Engineer: The target is a putative hydrolase from Paenibacillus: MITSELKGQQVTLLGHSLGGINAYQFAAQYPQYVKAVIVEDIGAEIDVDMSFIGNLPERSDTLDDLKEALLRIGLRNVDYFAESVFEDERGWGFRSDLQGIPVSTQHTKGDWWEDWLASSCPILLIHGKQSFALDEAHARLMASRRPHTSLVVFEQCGHDIHSTDLEGYTQAVKEFLDTLT

The starting design is a 64-residue minibinder: MSEFDFDFEKLDVSEEAKELLKELKKYADVPSVDKNKLIVFIRDPKEQEKIVELIIKILKELDK

This is the structural model for those sequences.
Amino acid sequence: MITSELKGQQVTLLGHSLGGINAYQFAAQYPQYVKAVIVEDIGAEIDVDMSFIGNLPERSDTLDDLKEALLRIGLRNVDYFAESVFEDERGWGFRSDLQGIPVSTQHTKGDWWEDWLASSCPILLIHGKQSFALDEAHARLMASRRPHTSLVVFEQCGHDIHSTDLEGYTQAVKEFLDTLT
Amino acid sequence: MSEFDFDFEKLDVSEEAKELLKELKKYADVPSVDKNKLIVFIRDPKEQEKIVELIIKILKELDK
């Protein structure tokens, strides 16, 4: 049994994207249970307009045709969204998490600054420089406004850093965990 | 994800803690667990309340 001097058992939470928000919300609501948080590439403010999903084909014959569909609905930086594509026997499409988003959630917008700032546990914020979901200025603001927050930027990664550079991601997480007592 | 995950069956913890860990793994990844730490990876936010409840129950069982 852990004594009151050790404060009992605690969890370290790691969350990617919206799971990262869940992690720092958990730390805000249950600080006695959270030792540390690792947030992969999500902001404290989100304003991502996904309404274009309703105008996209379910499948295109080529990746270029899928990219051209994005251009026709007014998106100028189609490579920014390329991380979500896949190919199957029907052609090229976006992963089901993009295609299955209800119309009411096609514009993801929120402000979670209160939750981000409400806890004092160590946080590692991991940011992909090429991400559509978080820009570097916002990531730096999050780290500057919250004490005990470290920021690591992956210059060659987008939104899914753990998938793109697993070795670098794992090393950054390990180094952070080694600083905890 | 982690080789450490399969070691929870060898932990000196209650069978209830082990069952709770199995349940948690339906909603999240558990790359590390032992008597003194629990690391949880949250991929899908849809089940936040359930994940929170399971984590807290596990921590209480690990304190026993």

Where do they meet?

Analyst: The structures and binding outcomes here are all computer predictions, not measurements. The binder's second strand pairs with a target strand, with Leu38, Val40 and Ile42 making backbone hydrogen bonds along target Thr12, Leu14 and His16. The binder's second helix lies across target Val11, Phe26, Tyr30 and Tyr33, a largely hydrophobic surface, and reaches the target loop at Gln9.

Engineer: Which way does affinity move when binder lysine 10 goes to aspartate and lysine 60 to glutamate?

Analyst: Upward, by prediction, so both changes enter the running best. Lys60 only grazes target Tyr33, whereas Glu60 hydrogen bonds to it, and a carboxylate is a good partner for a tyrosine hydroxyl. Loop position 10 has no stable target contact either way. The new bond is a plausible cause, though the two changes aren't separated.

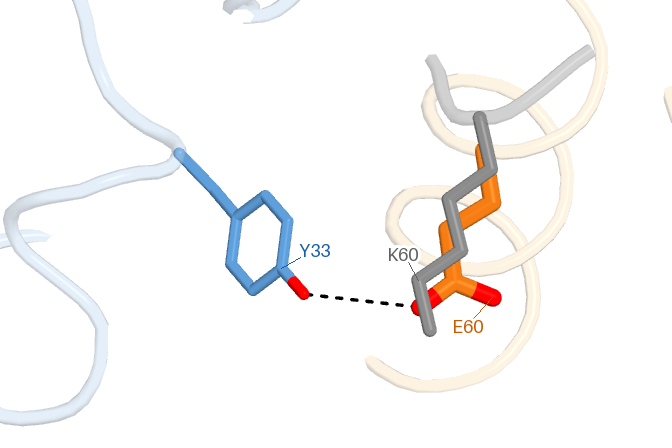
Lysine 60 to glutamate beside target Tyr33, with the old side chain gray, the new one orange and the target blue. In every panel, a dashed line is a polar contact in that particular model; the discussion ignores those that don't recur across predictions.

Engineer: Evaluate phenylalanine 41 to methionine, arginine 43 to histidine and valine 52 to phenylalanine.

Analyst: There is no discernible effect on predicted affinity, and the running best stays. On the strand, Met41 rests against target Leu14 as Phe41 does, while loop position 43 has no lasting contact. In the helix, Phe52 keeps valine's contacts with target Phe26 and Tyr30 and adds Asn22 and Gln25. Touching more of the target brings this combination no net gain.

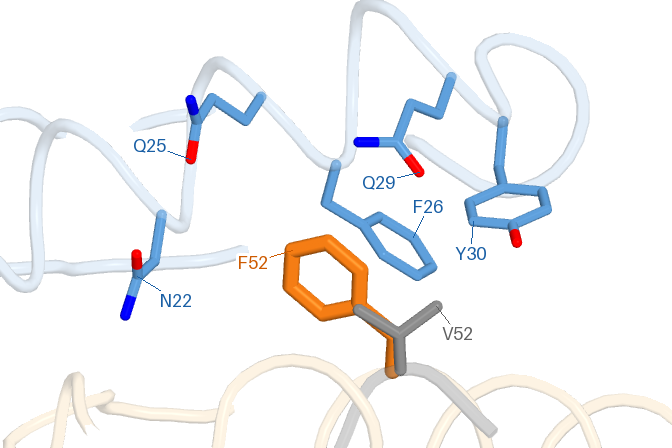
Valine 52 to phenylalanine, with target Asn22, Gln25, Phe26 and Tyr30.

Engineer: What's the outcome of leucine 38 to isoleucine with phenylalanine 41 to proline?

Analyst: A large reduction in predicted binding, with no reliable placement of the binder. In the running best, these strand residues lie against target Val11 and Leu14 respectively. Proline lacks an amide hydrogen and restricts the backbone, so it may distort the paired strand, although this trial alone can't assign blame.

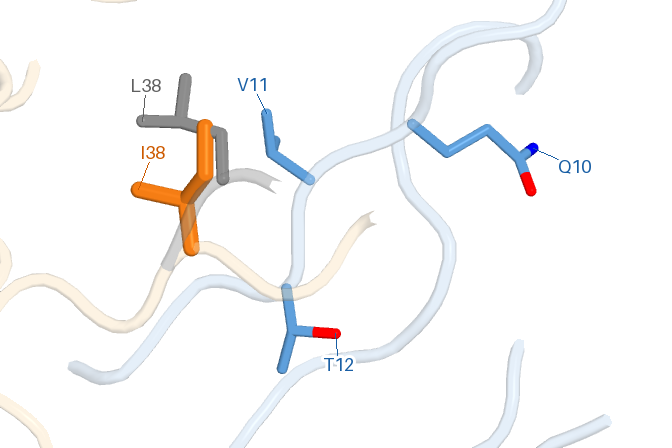
Leucine 38 to isoleucine, with target Gln10, Val11 and Thr12.

Engineer: Does glutamine 48 to phenylalanine, with isoleucine 55 to alanine, improve or worsen binding?

Analyst: It worsens predicted binding greatly, leaving the binder's position uncertain. Both sit in the second helix, where Gln48 touches target Asn22 and hydrogen bonds to Gln25, and Ile55 nestles against target Val11 and Phe26. Phenylalanine can't make that bond, and alanine probably leaves a hydrophobic gap. Either could matter.

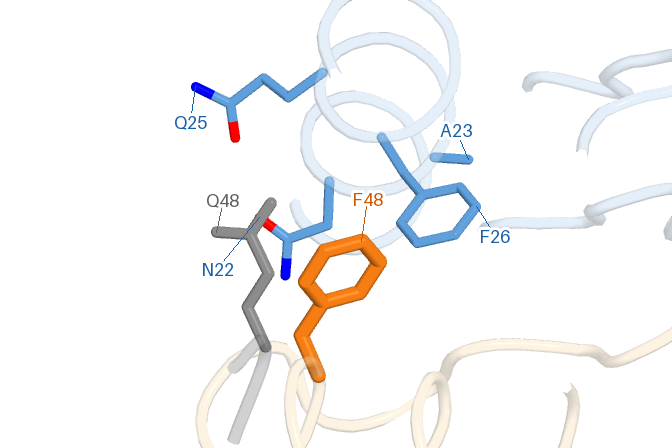
Glutamine 48 to phenylalanine, with target Asn22, Ala23, Gln25 and Phe26.

Engineer: Say whether isoleucine 39 to valine plus isoleucine 55 to proline hurts or helps.

Analyst: It is predicted to hurt badly, and no dependable complex emerges. Strand residue Ile39 only brushes target Thr12, Leu14 and Leu177, so trimming it seems the milder change. Proline at 55 likely disrupts the helix just where it meets target Val11 and Phe26.

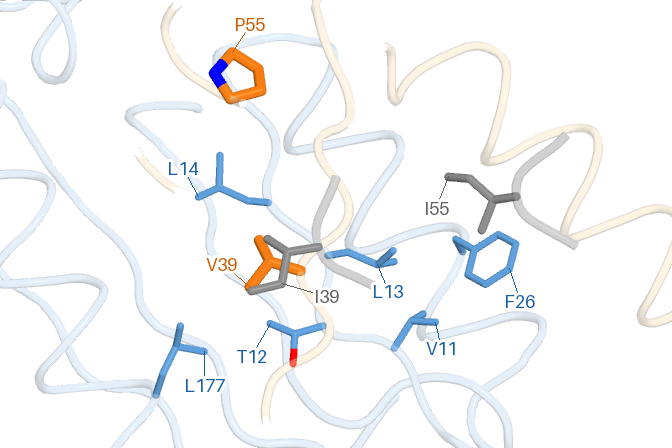
Isoleucine 39 to valine and isoleucine 55 to proline, with target Val11, Thr12, Leu14, Phe26 and Leu177.

Engineer: In which direction does leucine 59 to tyrosine shift affinity?

Analyst: Sharply downward, in the prediction. Helix residue Leu59 fits among target Gln9, Gln10, Val11 and Tyr33, and this change alone leaves no trustworthy binding arrangement. That space presumably suits a compact aliphatic side chain better than a long, rigid ring with a hydroxyl.

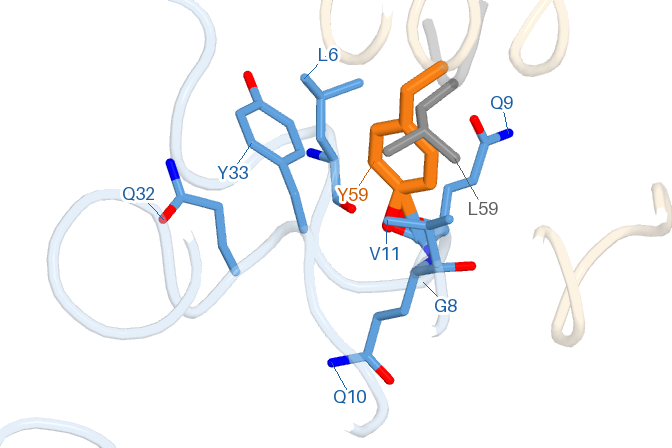
Leucine 59 to tyrosine, with target Gln9, Gln10, Val11 and Tyr33.

Engineer: What effect do isoleucine 55 to methionine and leucine 62 to tyrosine have?

Analyst: Expected affinity decreases steeply, and the binder can't be placed with confidence. Methionine is hydrophobic, but longer and more flexible than isoleucine, and may fit target Val11 and Phe26 poorly. Further along the helix, Leu62 leans on target Gln9, where tyrosine could crowd the loop. Their shares of the loss are unknown.

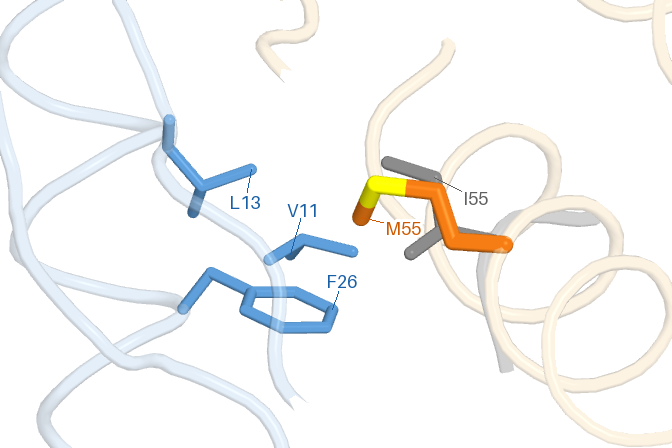
Isoleucine 55 to methionine, with target Val11, Leu13 and Phe26.

Engineer: What comes of arginine 43 to histidine, isoleucine 56 to lysine and aspartate 63 to phenylalanine?

Analyst: A large drop in computed binding, without a credible pose. His43 also appears in the earlier neutral trial, so suspicion falls on the helix changes. Lysine brings a charge to where Ile56 covers target Tyr30 and Tyr33, and phenylalanine can't reproduce the hydrogen bond from Asp63 to the backbone of target Gln9.

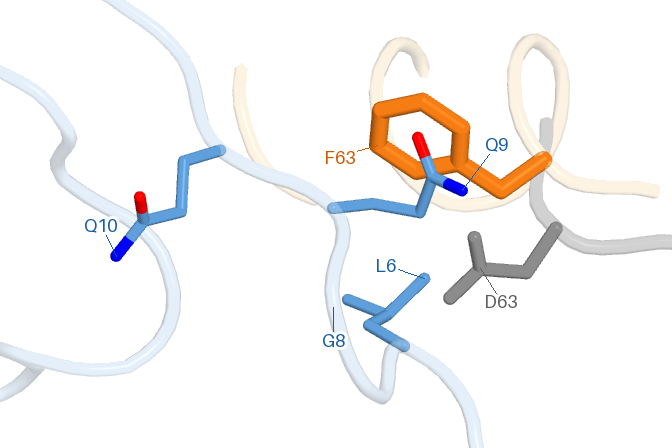
Aspartate 63 to phenylalanine, with target Leu6, Gly8, Gln9 and Gln10.

Engineer: Is binding better or worse with leucine 38 to glutamine, lysine 46 to serine and glutamine 48 to tyrosine?

Analyst: Far worse, as modelled, and the binder shifts. Gln38 keeps the backbone bond to target Thr12 but loses leucine's packing against Val11. Tyr48 trades the hydrogen bond to target Gln25 for bonds to Gln29 and the Phe26 backbone. Loop position 46 makes no persistent contact either way. The new bonds may not make up for the lost packing and altered pose.

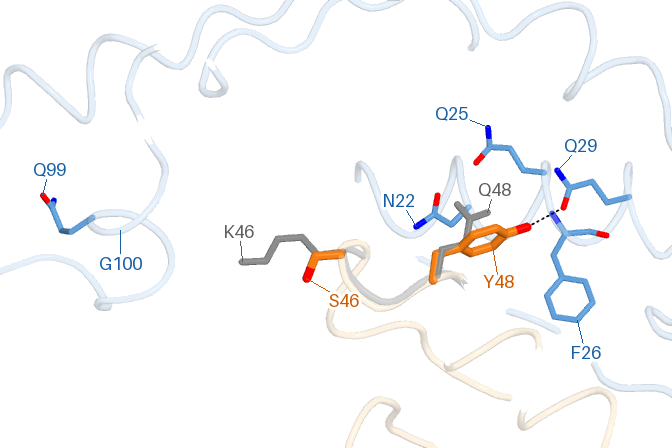
Glutamine 48 to tyrosine and lysine 46 to serine, with target Asn22, Gln25, Phe26 and Gln29.

Engineer: Does lysine 37 to asparagine hurt or help?

Analyst: It helps predicted binding and joins the running best. On the strand, Lys37 skims target Gln9, while Asn37 lightly touches target Gln9, Thr12 and Lys35. Such faint contacts don't explain the gain, though removing a positive charge near target Lys35 might ease repulsion.

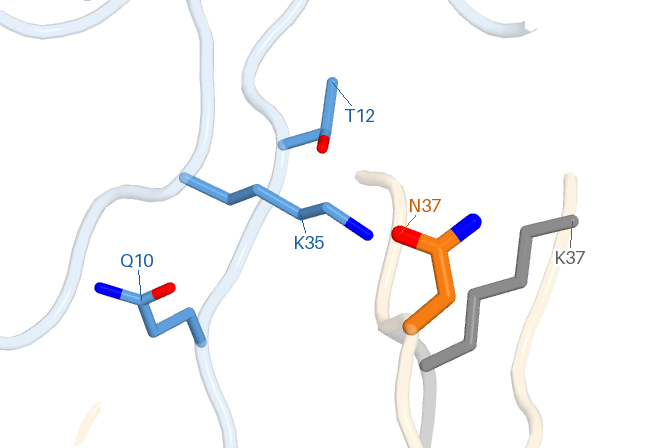
Lysine 37 to asparagine, with target Gln10, Thr12 and Lys35.

Engineer: Where does affinity go with glutamate 3 to tryptophan, asparagine 36 to glutamine and valine 40 to asparagine?

Analyst: It is expected to fall a long way, with no convincing complex. Loop residues Glu3 and Asn36 hardly touch the target in the running best. Val40, however, presses on target Val11 while its backbone bonds to Thr12 and Leu14. A polar amide in the middle of that pairing seems the likeliest problem.

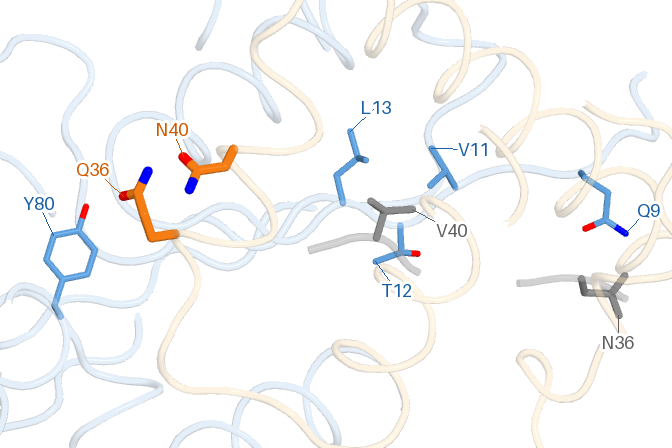
Valine 40 to asparagine and asparagine 36 to glutamine, laid onto the earlier design's pose, with target Gln9, Val11, Thr12 and Leu13.

Engineer: Assess aspartate 63 to serine.

Analyst: Predicted affinity decreases. Near the end of the helix, Asp63 sits against target Gly8 and Gln9, whereas the shorter serine scarcely reaches Gln9. Binder Ile42 gains a contact with target Asn22, but that apparently doesn't offset the looser hold on the loop.

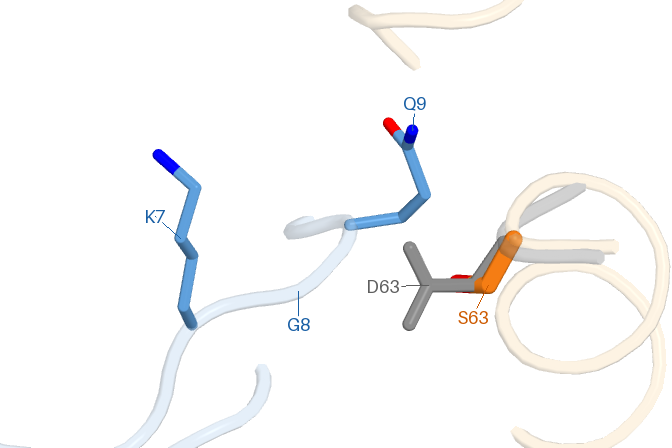
Aspartate 63 to serine, with target Lys7, Gly8 and Gln9.

Engineer: What's the result of valine 40 to glutamate with isoleucine 56 to glutamine?

Analyst: A severe reduction in modelled binding, with the pose left in doubt. Val40 covers target Val11, and Ile56 covers target Tyr30 and Tyr33. Burying a charge or an amide there would probably cost favorable interactions with water, though neither change is isolated.

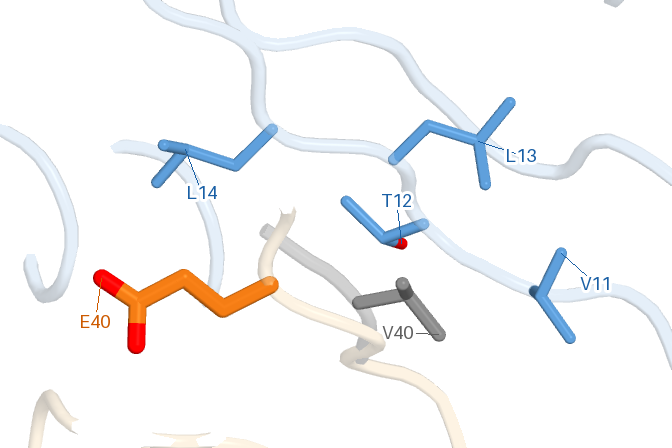
Valine 40 to glutamate, with target Val11, Thr12, Leu13 and Leu14.

Engineer: Do valine 33 to phenylalanine, aspartate 34 to lysine and isoleucine 55 to valine improve or worsen binding?

Analyst: They improve predicted binding, and all three enter the running best. Binder positions 33 and 34, in the first strand, have no consistent target contact before or after. Val55, branched near the backbone like isoleucine, still meets target Val11 and Phe26. Binder Asn36 also gains hydrogen bonds to target Gln9, so the benefit may be indirect, and no single change can take the credit.

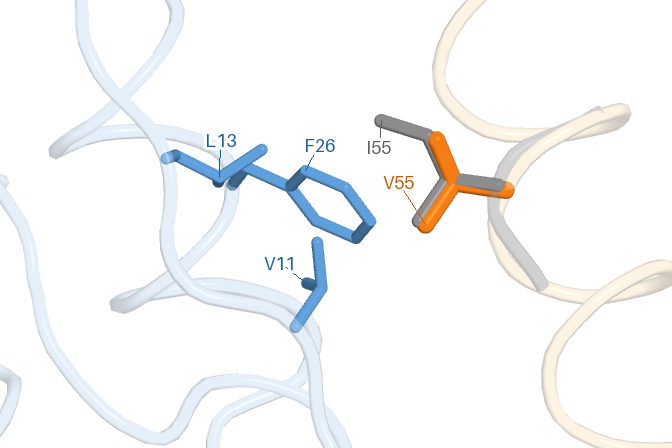
Isoleucine 55 to valine, with target Val11, Leu13 and Phe26.

Engineer: Does leucine 38 to isoleucine, on its own, help or hurt?

Analyst: Neither; predicted binding is about the same, and the running best keeps leucine. Ile38 retains the backbone bond to target Thr12 but gives up packing against Val11, so that packing alone seems dispensable. This points to proline as the trouble in the earlier pairing with Pro41, and suggests the Gln38 trial suffers from more than that lost contact.

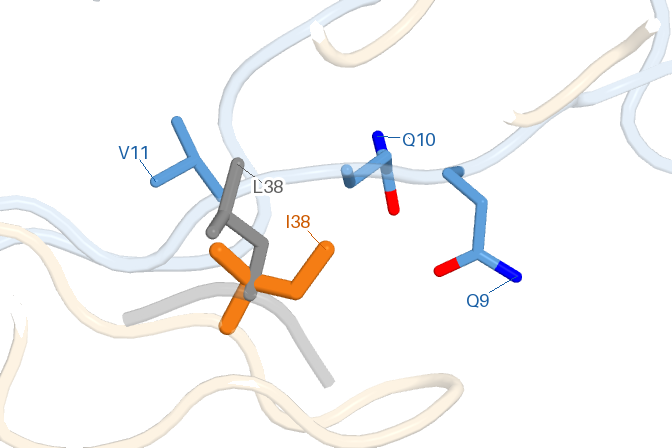
Leucine 38 to isoleucine, with target Gln9, Gln10 and Val11.

Engineer: Which way does isoleucine 56 to phenylalanine move affinity?

Analyst: Far downward, by prediction, with no reliable pose. In the running best, Ile56 projects from the helix against target Phe26, Tyr30 and Tyr33. Phenylalanine is also hydrophobic, so the likely difficulty is fitting its larger, flat ring among those aromatics.

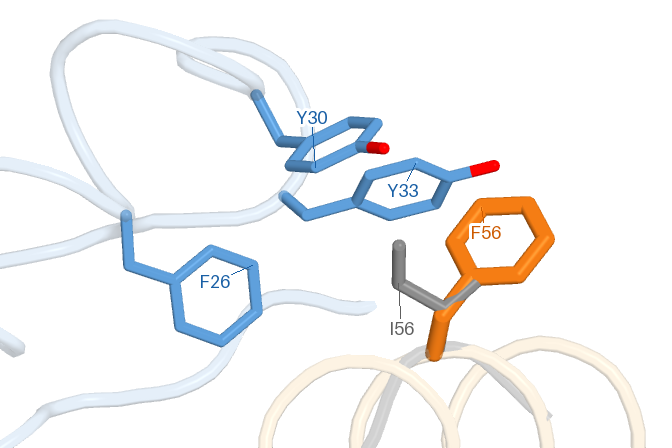
Isoleucine 56 to phenylalanine, laid onto the earlier design's pose, with target Phe26, Tyr30 and Tyr33.

Engineer: Which design is best overall?

Analyst: The one carrying Asp10, Phe33, Lys34, Asn37, Val55 and Glu60. It is predicted to bind far better than the start, with a confidently modelled interface. Its sequence is: MSEFDFDFEDLDVSEEAKELLKELKKYADVPSFKKNNLIVFIRDPKEQEKIVELVIKILEELDK

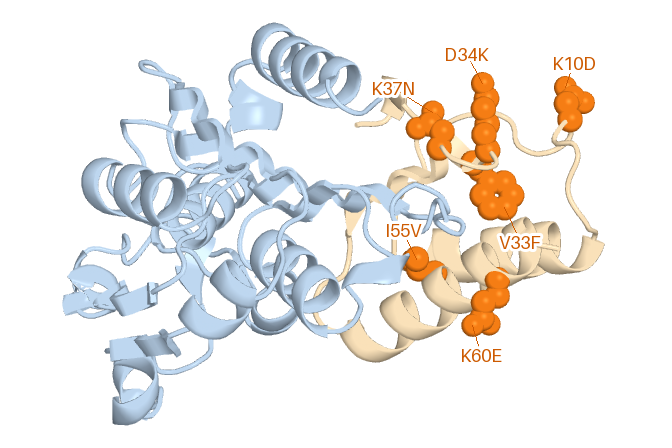
The whole final complex, with the target pale blue, the binder pale orange and side chains that differ from the start as orange spheres.

Engineer: What does this target want from a binder?

Analyst: The predictions favor a paired strand beside a closely fitting helix. On the strand, binder Leu38, Val40 and Ile42 bond to the backbone of target Thr12 and Leu14. Hydrophobic side chains appear to suit it, with room for leucine or isoleucine at 38 and probably phenylalanine or methionine at 41.

On the helix, they favor valine or isoleucine at 55, isoleucine at 56 and leucine at 59, covering target Val11, Phe26, Tyr30 and Tyr33. Position 52 seems more tolerant of bulk. Polar binder residues border this patch: Gln48 bonds to target Gln25, Glu60 to target Tyr33, and Asn36 and Asp63 to target Gln9. Asparagine is preferred over lysine at 37.

Single changes argue against aromatic rings at 56 and 59 and against shortening Asp63 to serine. Less directly, because those changes come in combinations, the predictions disfavor proline within the strand or helix, polar or charged side chains at 38, 40 and 56, aromatics at 48, and alanine or methionine at 55.